# Substitutions in a helical minibinder against Blc

A phenylalanine on a loop of the outer membrane lipoprotein Blc offered a nonpolar, aromatic surface to the starting design, an 80-residue minibinder of three helices. Every structure and binding call described here came from prediction, and none from measurement.

Target sequence: MRLGLSFALSVSVSAVAGGAFAGAPPPARAVSPEFYSGRWYEIARTPNFGQRDCQAPTTDFVAEGARFKVRQVCHHGAPSGPEKVFTTKGRIIEGSRNTRFTMDFLGGLKKQEYWVLDCAPDHSWGVMATPGGHYVWLLSRQPVMPPAAKAAALARVKALGYDKLEFPEPAA

Starting design: SRTAVEFAQTVEQLDVLMGQPDLNLPEFRRLAEILIRKSQQLAAETDDPDYRRKAQVAAADFKGLLANIREAEREQAARQ

Predicted starting complex, target first:
Amino acid sequence: MRLGLSFALSVSVSAVAGGAFAGAPPPARAVSPEFYSGRWYEIARTPNFGQRDCQAPTTDFVAEGARFKVRQVCHHGAPSGPEKVFTTKGRIIEGSRNTRFTMDFLGGLKKQEYWVLDCAPDHSWGVMATPGGHYVWLLSRQPVMPPAAKAAALARVKALGYDKLEFPEPAA
Amino acid sequence: SRTAVEFAQTVEQLDVLMGQPDLNLPEFRRLAEILIRKSQQLAAETDDPDYRRKAQVAAADFKGLLANIREAEREQAARQ
């Protein structure tokens, strides 16, 4: 299940009704290149069709300069449930200070942009979003965040304008 | 080509639909079925082997999406 297991939606940053811009807030600071290497555990997300019933979600990045390989894993129904894997590749957008990247979908016929809106000072968590402002993910280097770090990260997500979140079950 | 334009337009319709708070599963299924056919048409009409491979991957991806939509439809019916 390829399209259904990815960060499944694209909305570009655009002008919006009411005579004001809508979209994700701009990334707050430069992102460490380490963001694009190793494993992230998804702690919270905007509900989306592609991740319905997805538990213990992980995203592994393997950095290759400005490019990277991606392996996303979902366990359907429960953390011990059947594993579903999506692999693709991506590219860090030049000049973005590593805050913006694309991932390939549909064999490369569609490139979806994502923004890293903020990260913890110690790089232990990050907030990833679509530019249109509709979807957000809270990613952690640990499958279960320490409670104080989780509270701080969720407060940041809320301050960025996102309040409808679901929390997949972590791996046991 | 006309197929490539229609493919891009239909992908945009899919993106808009997936962003809605209440997902219209019958319309989602209809768009996925169209995109399978248009992906296959793109693969058949091109002389570029790299583009053909991309179109073939897209067709497989939309077949996977269709299976997920049908599962979601079954789940919805069971809750009624």

That residue, target Phe49, was met by binder Leu23, Phe28 and the later turns of helix 3. Earlier turns of helix 3 lay against the target loop bearing Leu106, Gly107 and Leu109, while helix 1 reached target Leu9, Leu109 and Lys110. Each variant was made from the best design so far, the incumbent, and compared with it.

## Asp15 to Ser, Met18 to Leu and Asn68 to Asp

Predicted affinity improved over the starting design. Ser15 gave up the salt bridge from Asp15 to target Lys110 and only grazed target Leu9 and Val13. Leu18 stayed against Leu9, now joined by binder Leu14, but lacked the methionine's backbone hydrogen bond to target Tyr135. In helix 3, Asp68 kept the contact with Phe49 and the backbone hydrogen bond to target Arg52, adding contact with target Met1 and a hydrogen bond to target Ser6.

A carboxylate may suit the neighbourhood of Arg52, although no substitution could be credited individually. All three were carried forward in the new incumbent.

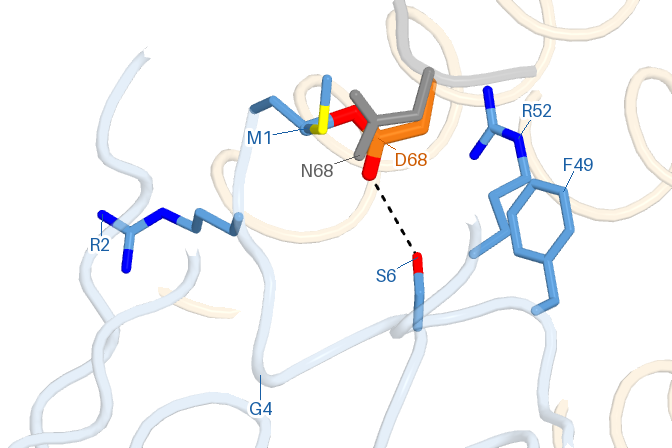
Asn68 to Asp near target Met1, Ser6, Phe49 and Arg52, with the old side chain gray, the new one orange and target residues blue. Each close-up shows one of several predicted models, with close polar atoms joined by dashes; some don't hold up in repeat predictions, and the text doesn't count them.

## Ala58 to Phe

This variant was predicted to be a far worse binder. Like the alanine, Phe58 met target Leu106, which also gained contact with binder Val11. However, binder Tyr51 lost target Leu109, and binder Lys54 lost both Gly107 and Leu109. The ring probably wedged this part of helix 3 away from the loop.

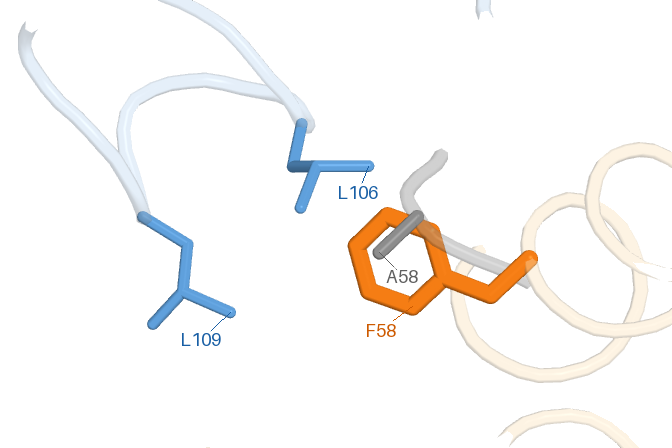
Ala58 to Phe beside target Leu106 and Leu109.

## Ser15 to Tyr, Leu18 to Ile and Lys54 to Asn

The computed call was much worse, and the binder could not be placed reliably. In the incumbent, Ser15 and Leu18 lay near target Leu9, while Lys54 rested against Gly107 and Leu109. Added bulk or branching in helix 1 could have been responsible, as could replacing the lysine's long aliphatic stem with a short amide.

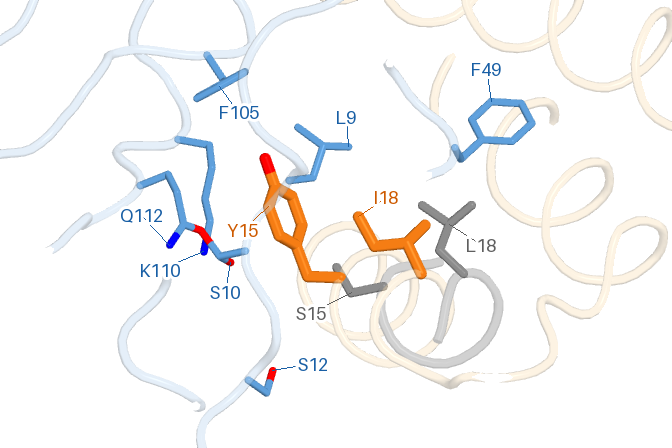
Ser15 to Tyr and Leu18 to Ile, with target residues including Leu9, Ser10, Phe49 and Lys110.

## Val16 to Lys, Phe62 to Tyr and Ala72 to Val

Together these were predicted to reduce affinity sharply. Position 16 had no stable contact before or after. Tyr62 kept target Leu106 but lost the phenylalanine's contact with target Leu5, and Val72 retained Phe49 while reaching Arg52. A hydroxyl among leucines may have been costly, but its effect was not isolated.

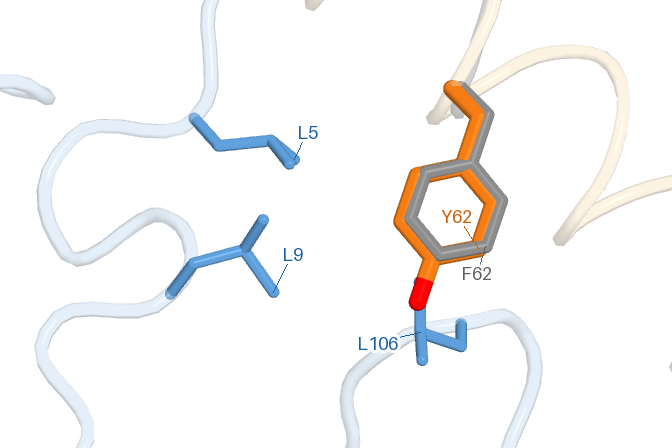
Phe62 to Tyr among target Leu5, Leu9 and Leu106.

## Ala60 to Tyr, Phe62 to Trp and Asp68 to Glu

Modelled affinity fell far below the incumbent's. Ala60 had brushed target Arg2, whereas Tyr60 found no lasting partner. Trp62 kept Leu106 but not Leu5, and Glu68 exchanged the aspartate's contacts for a salt bridge to target Lys84. Binder Leu14 also lost Leu9, and binder Asp61 lost Leu5 and its salt bridge to Arg2. These scattered losses suggested that the larger side chains had disturbed the fit around the target's N-terminal segment.

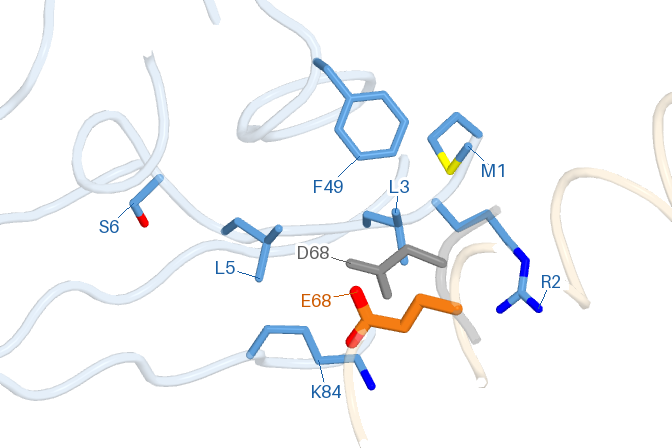
Asp68 to Glu with target Met1, Arg2, Ser6, Phe49 and Lys84.

## Glu75 to Asp

This was probably a neutral change for predicted binding, and it was not kept. Either acid, late in helix 3, formed a salt bridge with target Arg52 while lying near the like charge of target Asp53. Shortening the side chain apparently left that balance intact.

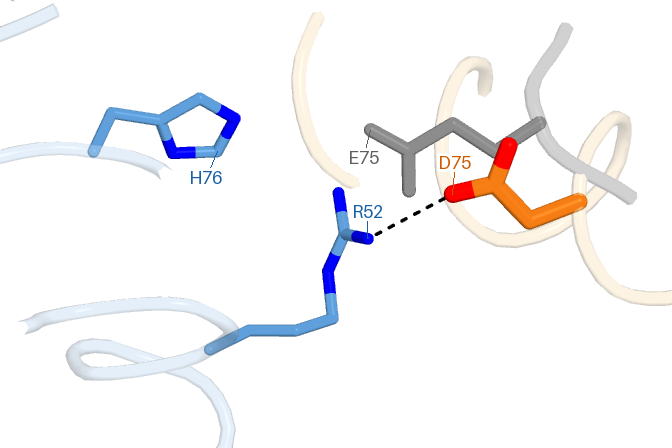
Glu75 to Asp near target Arg52 and His76.

## Val57 to Met

The prediction came out worse. Both residues lay against target Gly107, so the longer side chain gained no partner, while binder Asp61 lost Leu5. Compact valine may fit better against the exposed backbone of a glycine, although the contacts explained the decline only partly.

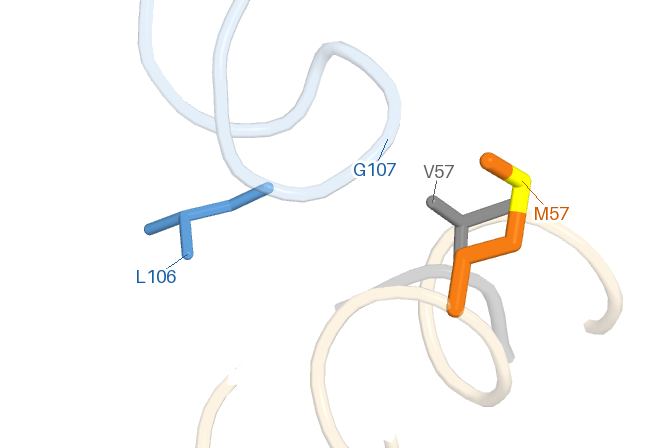
Val57 to Met beside target Leu106 and Gly107.

## Ser15 to Lys, Val16 to Ile and Lys54 to Asn

The combination was expected to weaken binding greatly, and it yielded no dependable bound arrangement. Val16 had made no regular contact, but Lys15 brought a positive charge where the original aspartate had paired with target Lys110. Asn54 again shortened a side chain that had rested on Gly107 and Leu109. Its recurrence cast suspicion on it without separating it from its companions.

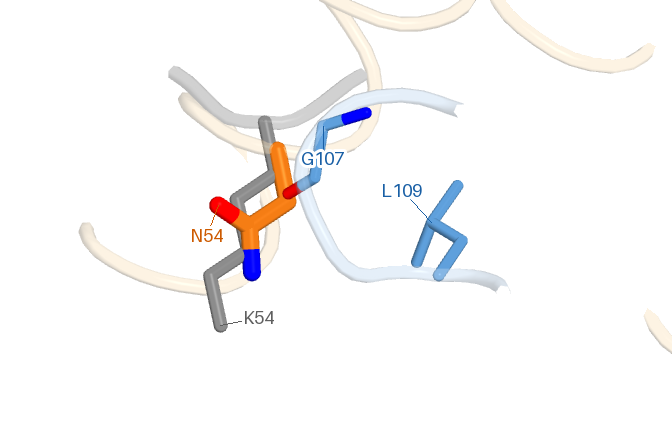
Lys54 to Asn beside target Gly107 and Leu109.

## Ala58 to Phe, Ala72 to Asp and Glu75 to Val

Predicted affinity declined steeply, with the binder's position left uncertain. Phe58 had already been unfavorable alone and may have sufficed. In addition, Asp72 put a charge where alanine had met Phe49, and Val75 removed the acid that had paired with Arg52.

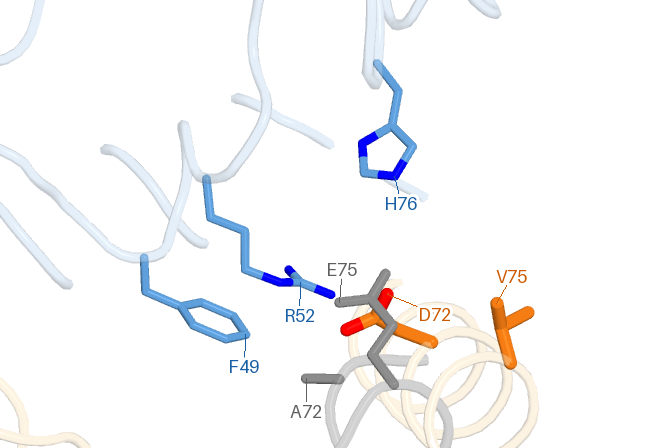
Ala72 to Asp and Glu75 to Val, laid onto the incumbent's pose, with target Phe49, Arg52 and His76.

## Asp68 to Glu

The modelled binder was about as good as the incumbent, which was retained. Glu68 kept Phe49 and the backbone hydrogen bond to Arg52, and traded Met1 and Ser6 for salt bridges with Arg52 and Lys84. Binder Ser15 and Leu65 gained target Leu9 and Leu3, respectively, while Asp61 lost Leu5.

The new salt bridges brought no net benefit, perhaps because exposed charges are already well solvated. The result also implicated Tyr60, Trp62 or both in the earlier variant containing Glu68.

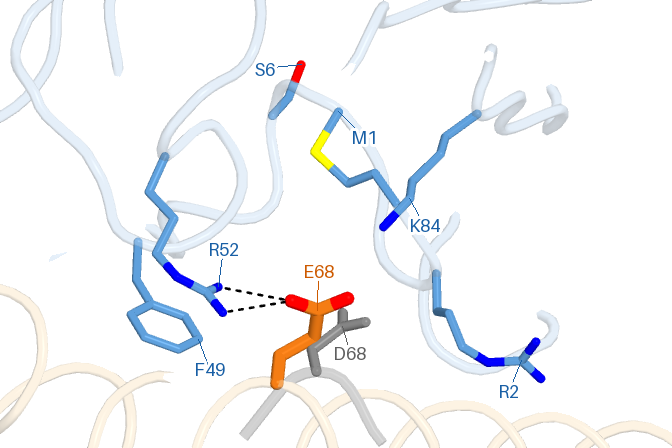
Asp68 to Glu with target Met1, Ser6, Phe49, Arg52 and Lys84.

## Leu18 to Phe, Lys54 to Gln and Phe62 to Pro

The predicted outcome was far worse, and no credible complex emerged. The replaced residues had met target Leu9, the Gly107 and Leu109 pair, and Leu5 and Leu106, respectively. Proline lacks the amide hydrogen needed within a helix, making Pro62 a plausible but unproven cause.

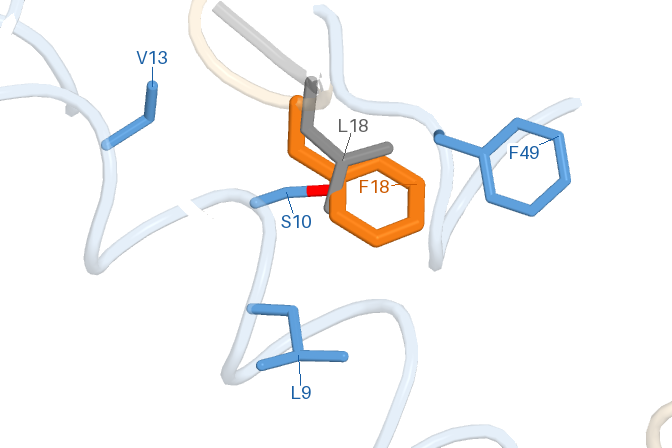
Leu18 to Phe, laid onto the incumbent's pose, with target Leu9, Ser10, Val13 and Phe49.

## Ala58 to Ile

This substitution strongly reduced computed affinity. Ile58 reproduced the pattern of Phe58: it kept Leu106, which Val11 also reached, while Tyr51 and Lys54 came away from the target loop. Excess bulk, whether aromatic or aliphatic, was the likely problem.

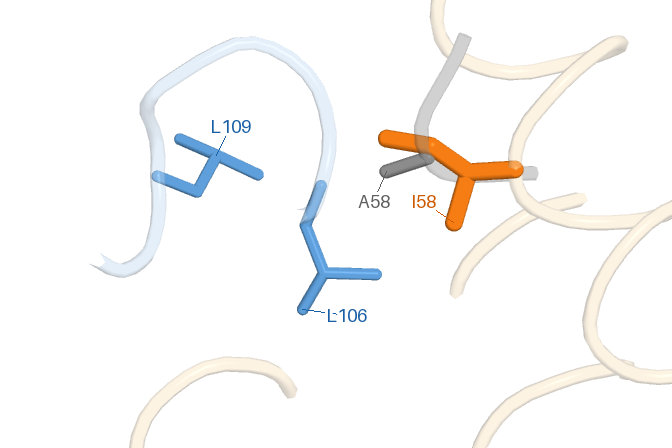
Ala58 to Ile beside target Leu106 and Leu109.

## Ala58 to Gly

Predicted affinity dropped far below the incumbent's, and the binding mode became unreliable. Glycine removed the methyl group that had met Leu106, and it also tends to destabilize helices. With larger residues likewise disfavored, position 58 appeared to need a side chain, but a very small one.

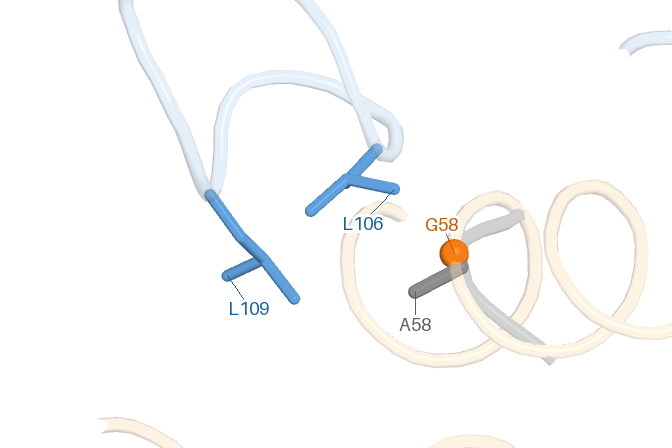
Ala58 to Gly beside target Leu106 and Leu109.

## Phe28 to Leu, Val57 to Arg and Ile69 to Tyr

This variant was expected to bind much more poorly, and it could not be docked with confidence. Phe28 in helix 2 and Ile69 in helix 3 had both bordered target Phe49, so its pocket was altered on two sides. Arg57 also placed a long, charged residue opposite Gly107. Their separate contributions remained unknown.

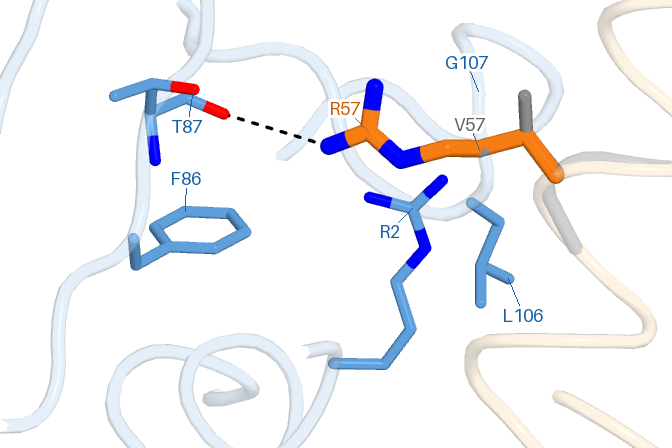
Val57 to Arg with target Arg2, Phe86, Thr87, Leu106 and Gly107.

## Phe7 to Tyr

The computed call was far worse. Phe7 in helix 1 had nestled against target Leu106 and Leu109, but Tyr7 only skimmed them. Leu14 also lost Leu9, and Asp61 lost Leu5. The added hydroxyl probably lacked room or a polar partner between the leucines.

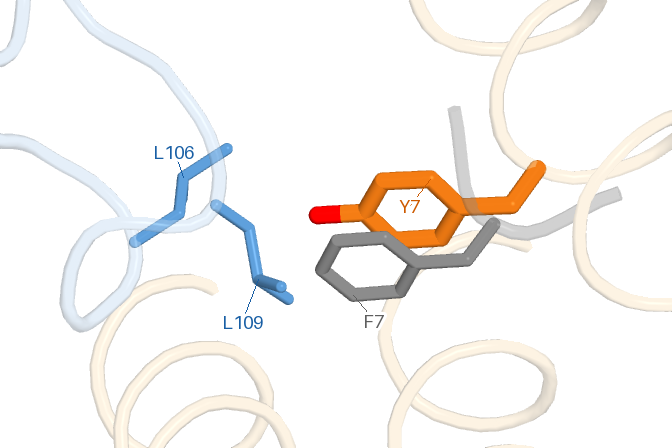
Phe7 to Tyr beside target Leu106 and Leu109.

## Phe62 to Leu

This substitution was predicted to enhance affinity, and the variant became the incumbent. Leu62 kept target Leu106 but gave up Leu5. Binder Ser15 settled against Leu9, while Asp61 lost Leu5 and its salt bridge to Arg2.

The smaller aliphatic side chain may have allowed closer seating, consistent with the poor showing of variants containing Tyr62 or Trp62. Those had also lost Leu5, so that loss alone was unlikely to explain their decline.

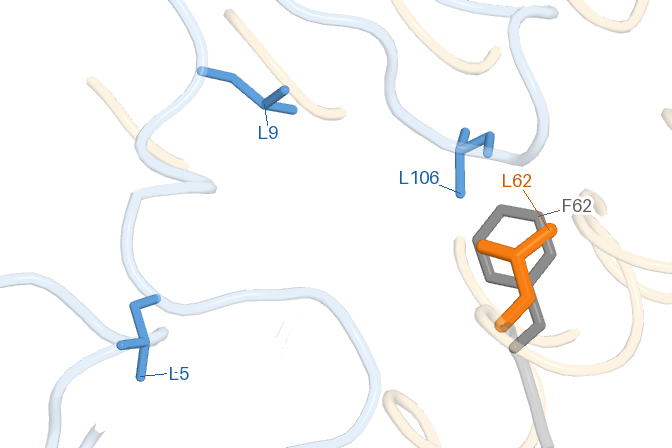
Phe62 to Leu among target Leu5, Leu9 and Leu106.

## The resulting design

The best design overall carried Asp15 to Ser, Met18 to Leu, Phe62 to Leu and Asn68 to Asp. It was predicted to bind far better than the starting design, with a confidently modelled interface.

Final design: SRTAVEFAQTVEQLSVLLGQPDLNLPEFRRLAEILIRKSQQLAAETDDPDYRRKAQVAAADLKGLLADIREAEREQAARQ

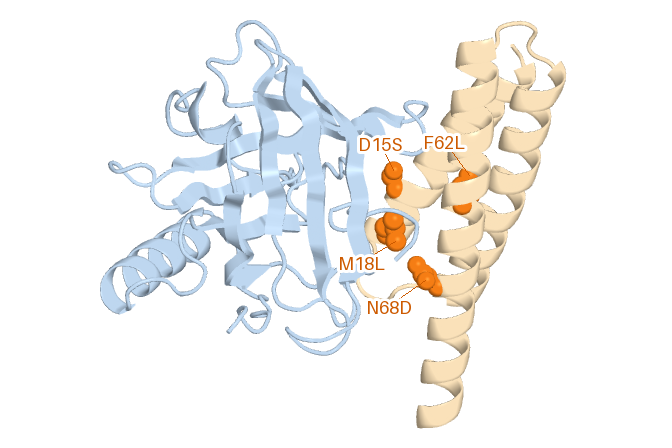
The final complex, with the target pale blue, the binder pale orange and side chains that differ from the start as orange spheres.

## What the predictions favored

The predictions favored a closely fitted, largely nonpolar interface. Target Phe49 was surrounded by binder Leu23, Phe28, Leu65, Asp68, Ile69 and Ala72, and target Leu9 by Leu14, Ser15 and Leu18. The loop from Leu106 to Leu109 met Tyr51 and Lys54, and gave the clearest preferences elsewhere: phenylalanine over tyrosine at binder position 7, valine over methionine at 57, alanine at 58 and leucine over phenylalanine at 62.

Polar contacts seemed more adaptable. Either acid served at positions 68 and 75. In the final model, binder Glu12 formed a salt bridge with target Lys110, and Leu18 made the backbone hydrogen bond to Tyr135.

The changes to avoid, by these predictions, were bulk or glycine at 58, a hydroxyl at 7 and a longer side chain at 57. Replacing Lys54, introducing larger rings or proline at 62, and reshaping the Phe49 pocket were also disfavored, though only as parts of combined substitutions.